# Design review of a helical minibinder against pseudoazurin

The target was pseudoazurin from Hyphomicrobiales, a small copper protein involved in electron transfer. Its site combined a patch of hydrophobic side chains with polar loop residues and lysines.

Target sequence: MLCLAAAHLVTNTGQAEAAEHVIKMLNKGSDGRLMVFAPEFVVAQPGDTVRVVPTDQGHSVETMLGVWPESASPIKGKIGQEMVIALDQEGLYGLRCQPHYFMGMVAVVVVGKPQNLEQAKSVKLTGKPKAAFQKLFAQAAQP

Starting binder, 63 residues: QELSEEERREAARKVLKILMEAIEELKEEMKTNKNMDEEEKAQYRTGIEVLRKEAREVIEANQ

Predicted starting complex, target first:
Amino acid sequence: MLCLAAAHLVTNTGQAEAAEHVIKMLNKGSDGRLMVFAPEFVVAQPGDTVRVVPTDQGHSVETMLGVWPESASPIKGKIGQEMVIALDQEGLYGLRCQPHYFMGMVAVVVVGKPQNLEQAKSVKLTGKPKAAFQKLFAQAAQP
Amino acid sequence: QELSEEERREAARKVLKILMEAIEELKEEMKTNKNMDEEEKAQYRTGIEVLRKEAREVIEANQ
């Protein structure tokens, strides 16, 4: 009985080897920052997914140009649209909220090795997005 | 129904407060950061206008 229950829990997802990560789009984070993805930094494995949830209205999620694995399809969600992103390709995925980008509303998902990190660092950035991505790129560089 | 309507108006007021707070944050940084170049200032102004548009939309949708 105990073994059967444990076995069913282990197999309750056909992708138990692949995880779904959740990122919320929020007006205000737990640290008081305004217009945020929470969490803003995710470590994943090839085959995982990330689900970006419009917990608060008025946000979107899309590919940050130049901060995306070359072989991965880009995404562009509508305002208020939940998006599920397939993380099949290794590398560093930069996400941005289109209307709140200038507030620094960005996130980074690292899938396996972030092989495009140096190229991502070469993207011209200014203002709050620059500060936000520099912090997230530093996190992605940690061994 | 009356509770739902009041709840909607309260949610709108909370969103408006956050949008105004975000606008003031951008304005304050533009004012205090003496090393911000004109390209960055233009980006901040654009961001402020986006937030103002959102605030107007919230007001109009909840009249």

All structures and binding effects described here were computed, and none was measured.

On the target, loops supplied N27, K28, L34, M35, G58, P99, H100, T126 and G127, while helices supplied F102, M103, K128 and P129. The binder faced them with helices 1 and 2. Each step applied mutations chosen by a script to the baseline, meaning the best design up to that point.

## Starting contacts along both helices

With I18S/E54Y, the predicted hold of the binder on the target loosened sharply. Binder I18, on helix 1, had rested against target N27, while E54, on helix 2, had packed against target H100 and hydrogen-bonded to it. The variant could not be placed reliably. Serine offers less packing surface and tyrosine replaces a carboxylate with a bulky ring, so either could have been responsible.

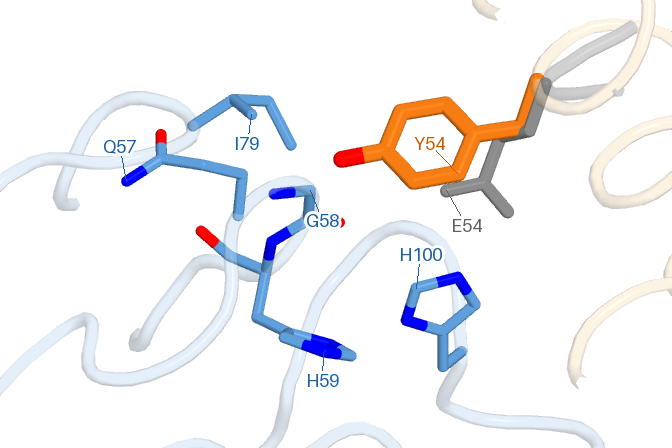
E54Y overlaid on the baseline pose near target G58, H59 and H100, with the old side chain gray, the new one orange and target residues blue. These views use one predicted model apiece and draw its polar contacts as dashes; the description keeps to bonds found in a majority of the models.

Following L26Y/Q43Y, the modelled complex was much less stable. Binder L26, on helix 1, had lain against target M103 and K128, and Q43, on helix 2, had hydrogen-bonded to target T126. No dependable binding arrangement emerged, perhaps because the rigid rings did not fit where smaller side chains had.

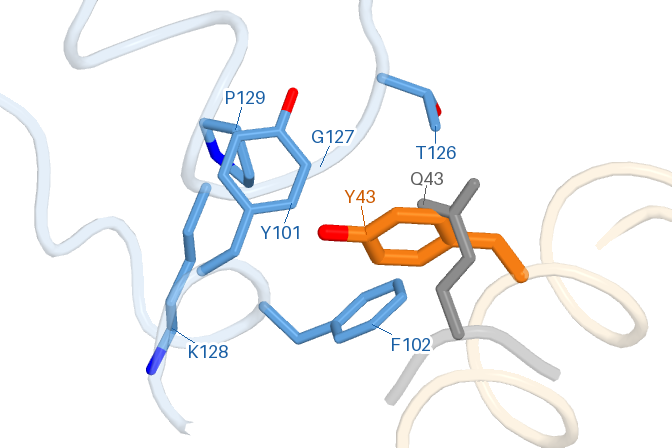
Q43Y beside target F102, T126, G127 and K128.

For A22W/G47S, predicted binding deteriorated greatly relative to the baseline. Binder A22, on helix 1, had packed against target M103, and G47, on helix 2, had grazed target F102. The variant's position was uncertain. Tryptophan plausibly crowded a space suited to a methyl group, although this step did not separate the mutations.

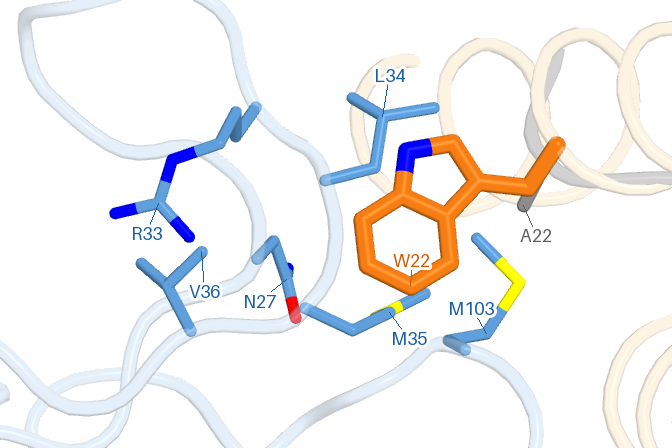
A22W overlaid on the baseline pose near target L34, M35 and M103.

With E40T/G47Y, the computed hold on the target loosened. Binder E40, on helix 2, had packed against target T126 and G127 and hydrogen-bonded to the G127 backbone, whereas the shorter T40 only bonded to T126. Binder Y47 lay against target P99, H100 and F102 and bonded to the backbones of P99 and H100.

Elsewhere, binder Y44 gained a hydrogen bond to the target K128 backbone, but Q43 lost its bond to T126 and E54 its packing against H100. The new contacts apparently did not make up for those lost.

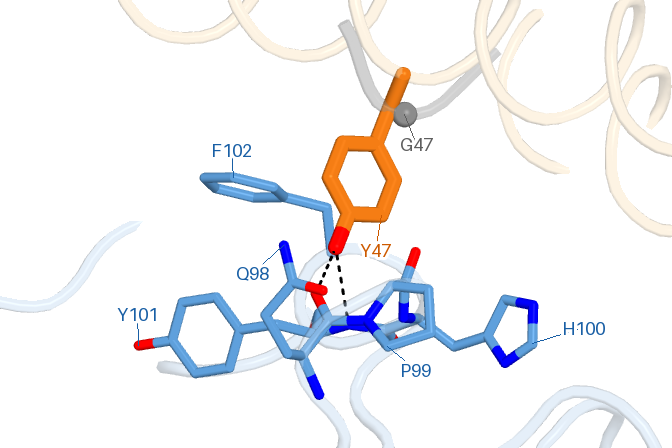
G47Y beside target P99, H100 and F102.

Following Q43E/E54T, the complex was predicted to be far less stable, and the starting design remained the baseline. There was no reliable structure to inspect. Glutamate cannot donate a hydrogen bond as binder Q43 may have done to target T126, and threonine at 54 may have been too short to reach target H100.

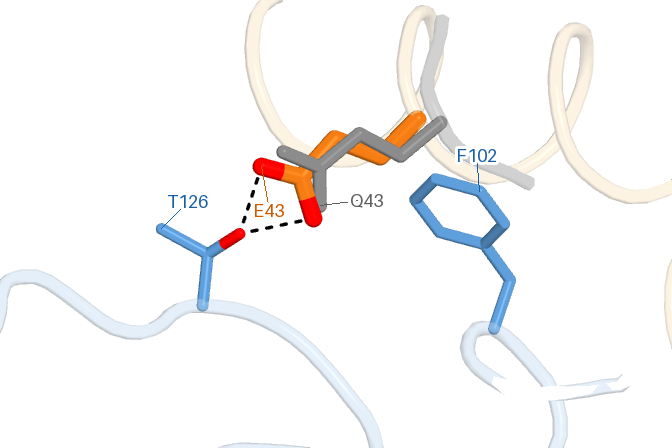
Q43E with target F102 and T126.

## The binder's outer surface and the hydrophobic patch

For E6A/E24Q, predicted binding improved, and the variant became the baseline. Neither helix 1 position made a lasting contact with the target before or after, so the contacts did not explain the gain. Reduced negative charge or alanine's preference for helices might have contributed.

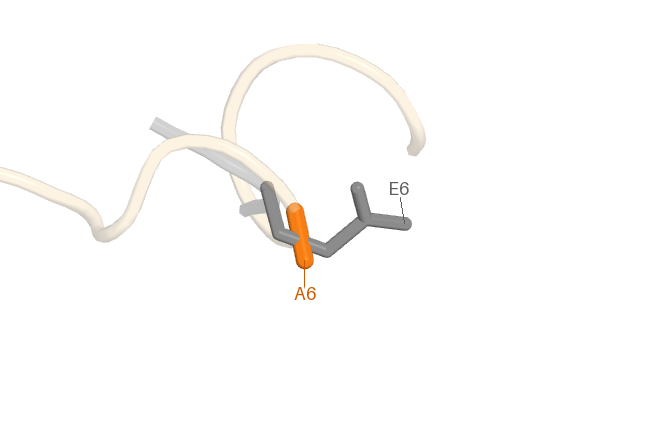
E6A, with no target residue near enough to be drawn.

With E25I/T32Q/T46H, the modelled hold tightened, and all three mutations were carried forward. Binder position 25, on helix 1, exchanged a salt bridge with target K128 for packing against target L34, a natural partner for isoleucine. Binder position 32 had no persistent contact in either form. On helix 2, T46 had brushed target F102, while H46 had no steady partner in this model. The hydrophobic contact was a plausible source of the gain, but it was not tested alone.

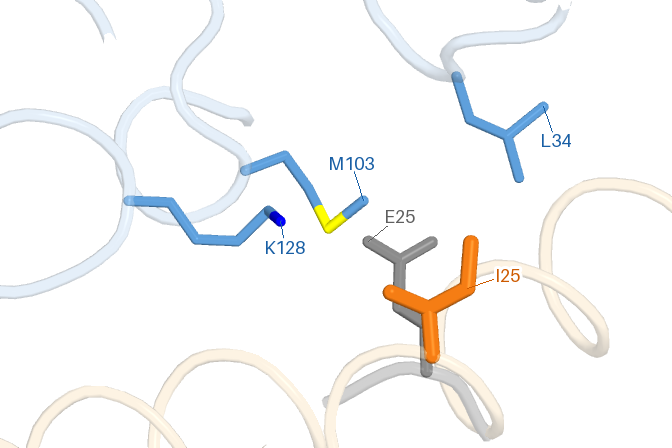
E25I among target L34, M103 and K128.

Following V15T/A22F, the computed complex was much less stable. Binder V15, on helix 1, had only skimmed target N27, while A22 had sat against target M103. The variant found no convincing placement. As with tryptophan, a large ring at 22 may have kept the helix from approaching closely, though the more polar T15 could also have mattered.

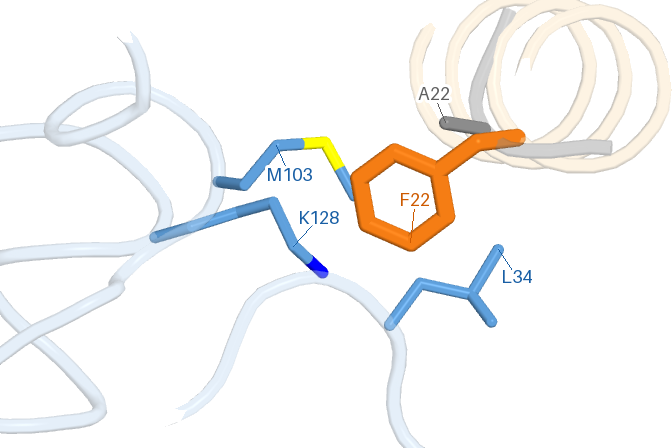
A22F overlaid on the baseline pose near target L34, M103 and K128.

For G47S/E60A, binding was predicted to improve, and this design became the baseline. Binder S47 lightly touched target M103 as well as F102, while position 60, further along helix 2, stayed out of steady contact.

The packing changed more widely. Binder E21 now met target L34, E39 met T126 and V50 met P99, while binder A22 and L26 eased off target M103 and I25 off L34. This suggested a small resettling of the binder, attributable to neither mutation alone. Serine's acceptance here also pointed to tryptophan as the likelier problem in A22W/G47S.

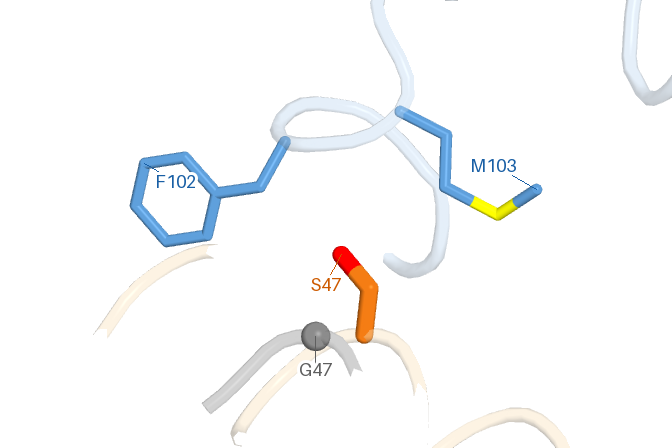
G47S next to target F102 and M103.

With V15T/A22F applied to this new baseline, the predicted hold again loosened sharply. Binder A22 had by then been only in glancing contact with target L34 and M103, as had V15 with target N27, yet the variant could not be positioned with confidence. Light contact around the alanine apparently did not mean there was room for a ring.

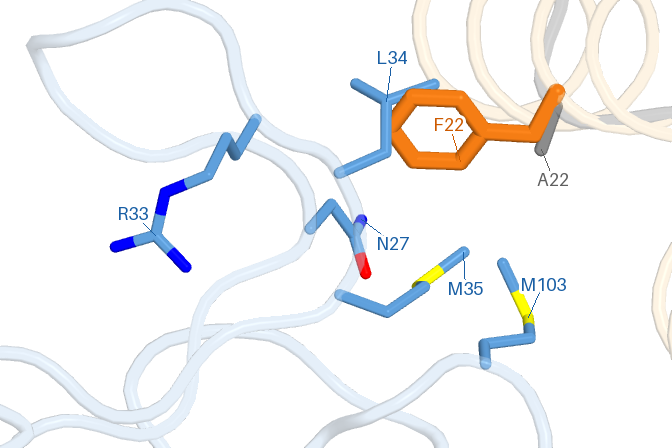
A22F overlaid on the baseline pose near target N27, L34, M35 and M103.

Following H46I/S47G, the modelled complex was far less stable. In the baseline, binder H46 had come to pack against target F102, and I46 did so too. G47 still grazed F102 but lost serine's light touch on M103. On helix 1, binder I25 returned to target L34, and L26 packed against M103 and K128. Restoring glycine may have partly undone the resettling, or isoleucine may have suited F102 less well than the histidine ring did.

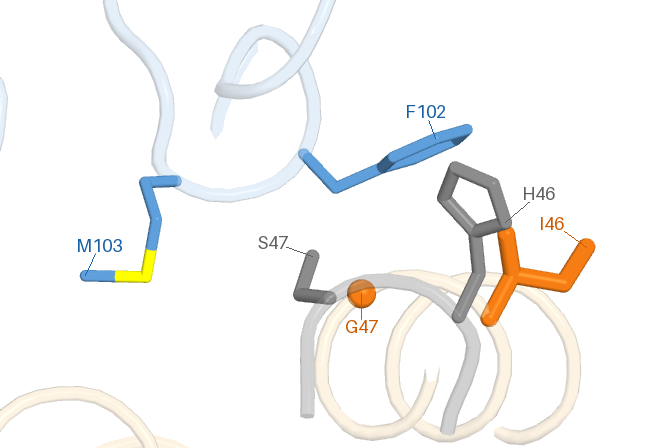
H46I/S47G beside target F102 and M103.

## The polar rim and the positions around M103

For E40D/Y44D, computed binding deteriorated greatly. Binder E40 had packed against target G127, which the shorter aspartate scarcely reached. Binder Y44, a turn along helix 2, had packed against target K128, and D44 formed a salt bridge with that lysine instead. An exposed ion pair competes with water and may have been a poor substitute for a ring lying along the lysine's carbon chain, though the effect of D40 could not be separated.

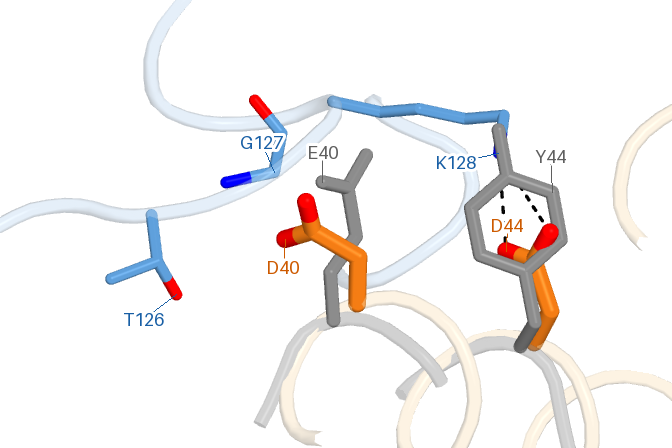
E40D/Y44D with target T126, G127 and K128.

With A22F/R45E, the expected hold on the target weakened severely. Binder R45, on helix 2, had made no steady target contact, and A22 had lightly touched target L34 and M103. No trustworthy placement resulted. Seeing this without V15T strengthened the case against phenylalanine at 22, although the charge reversal might have had its own cost.

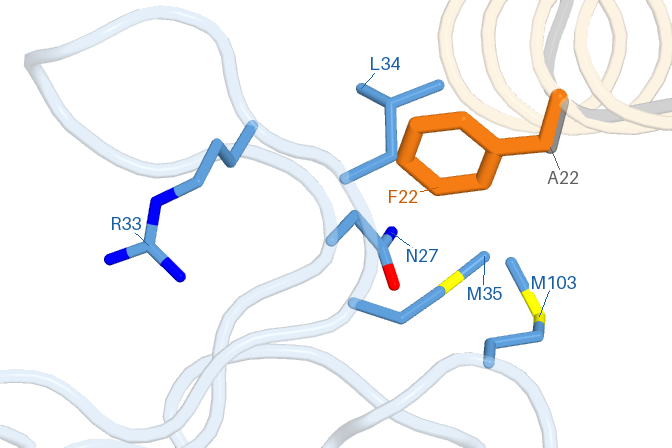
A22F superimposed on the baseline pose beside target R33, L34, M35 and M103.

Following Y44D/E54L, the predicted complex was much less stable. The mutations removed both the binder ring that lay on target K128 and the carboxylate that bonded to target H100, and the resulting geometry was uncertain. Leucine's side chain cannot hydrogen-bond. Together with the tyrosine and threonine variants, this suggested that position 54 needed both the reach and the acceptor group of glutamate.

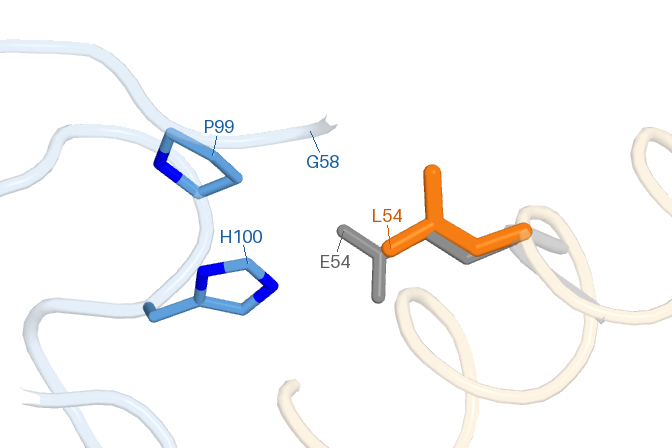
E54L overlaid on the baseline pose near target G58, P99 and H100.

For A22F/K31E/Y44D, modelled binding fell far below the baseline. Binder K31, on helix 1, had no regular target partner, and the variant settled into no credible arrangement. Crowding near target M103 and the loss of aromatic packing on target K128 were already suspected liabilities, so little could be learned about K31E.

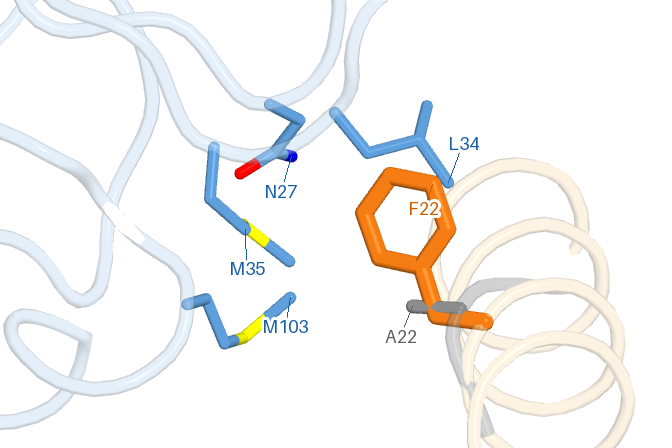
A22F laid onto the baseline pose among target N27, L34, M35 and M103.

With E28D/K41R/S47N, the computed hold loosened drastically. Binder E28 and K41 had made no sustained target contacts, and their replacements preserved charge, while S47 had sat just against target F102 and M103. The variant's placement was unreliable. Asparagine's amide may have been poorly accommodated beside those hydrophobic groups, or aspartate may have weakened helix 1. Size alone was an incomplete explanation, since tyrosine at 47 had still docked in an earlier background.

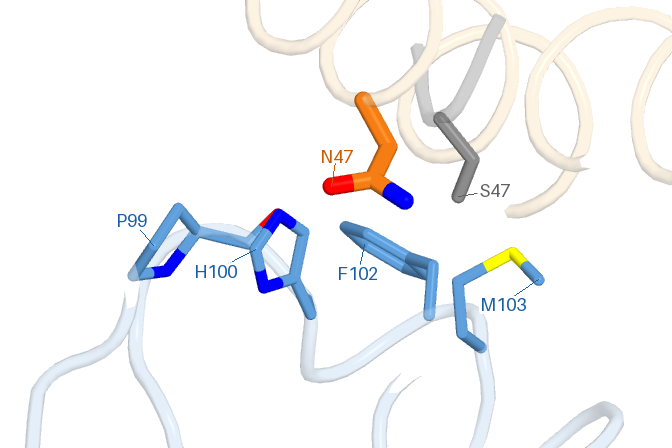
S47N near target P99, H100, F102 and M103.

Following M20A/E40D, the complex was predicted to be far less stable. Binder position 20, on helix 1, had no steady target contact either way, and position 40 traded packing on target G127 for a hydrogen bond to T126. Binder E39 lost its packing on target T126 and L51 on M103, while I25 and L26 regained theirs on target L34 and M103, respectively. The return of these helix 1 contacts resembled H46I/S47G. Either the shorter acid or a loss of methionine's support within the binder could have caused it.

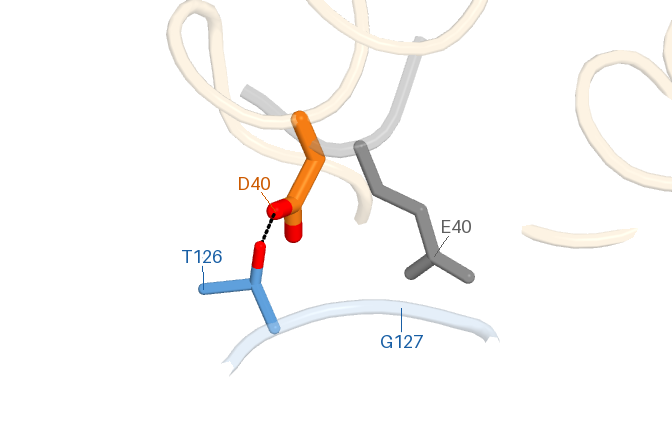
E40D beside target T126 and G127.

## The interface as a whole

The best design was the baseline established by G47S/E60A. It carried E6A/E24Q/E25I/T32Q/T46H/G47S/E60A, had a confidently modelled interface and was predicted to bind far better than the starting design.

Final binder sequence: QELSEAERREAARKVLKILMEAIQILKEEMKQNKNMDEEEKAQYRHSIEVLRKEAREVIAANQ

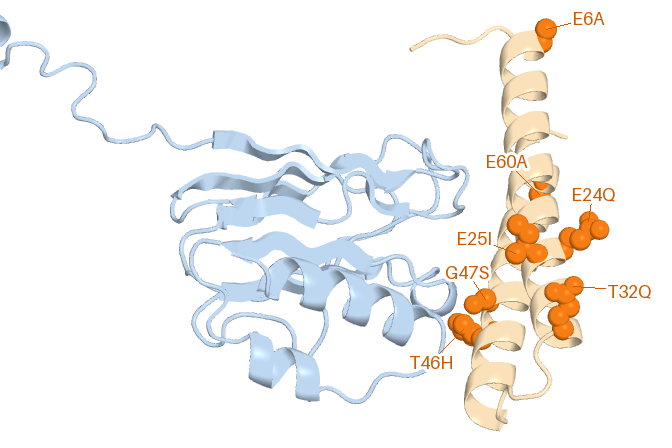
The whole final complex, with the target pale blue, the binder pale orange and side chains that differ from the start as orange spheres.

The predictions favored a binder whose helix 2 covered the target's hydrophobic patch, with binder Q43 and H46 against F102 and the aliphatic V50 and L51 against P99 and M103. Around the patch they favored long acidic side chains and an aromatic ring: binder E39 on target T126, E40 on G127, E54 hydrogen-bonded to H100, and Y44 on K128. From helix 1, the hydrophobic I18 packed against target N27, E21 paired with K28 and packed against L34, and E29 paired with K128. Small residues were preferred near target M103, namely alanine at binder position 22 and serine at 47.

The predictions disfavored designs with an aromatic ring at 22, a shorter side chain at 40, aspartate at 44, or any of the tested replacements for Q43 and E54. Because mutations always came in groups, these preferences remained inferences. A new hydrogen bond or salt bridge did not by itself signal better predicted binding, particularly when established packing was lost with it.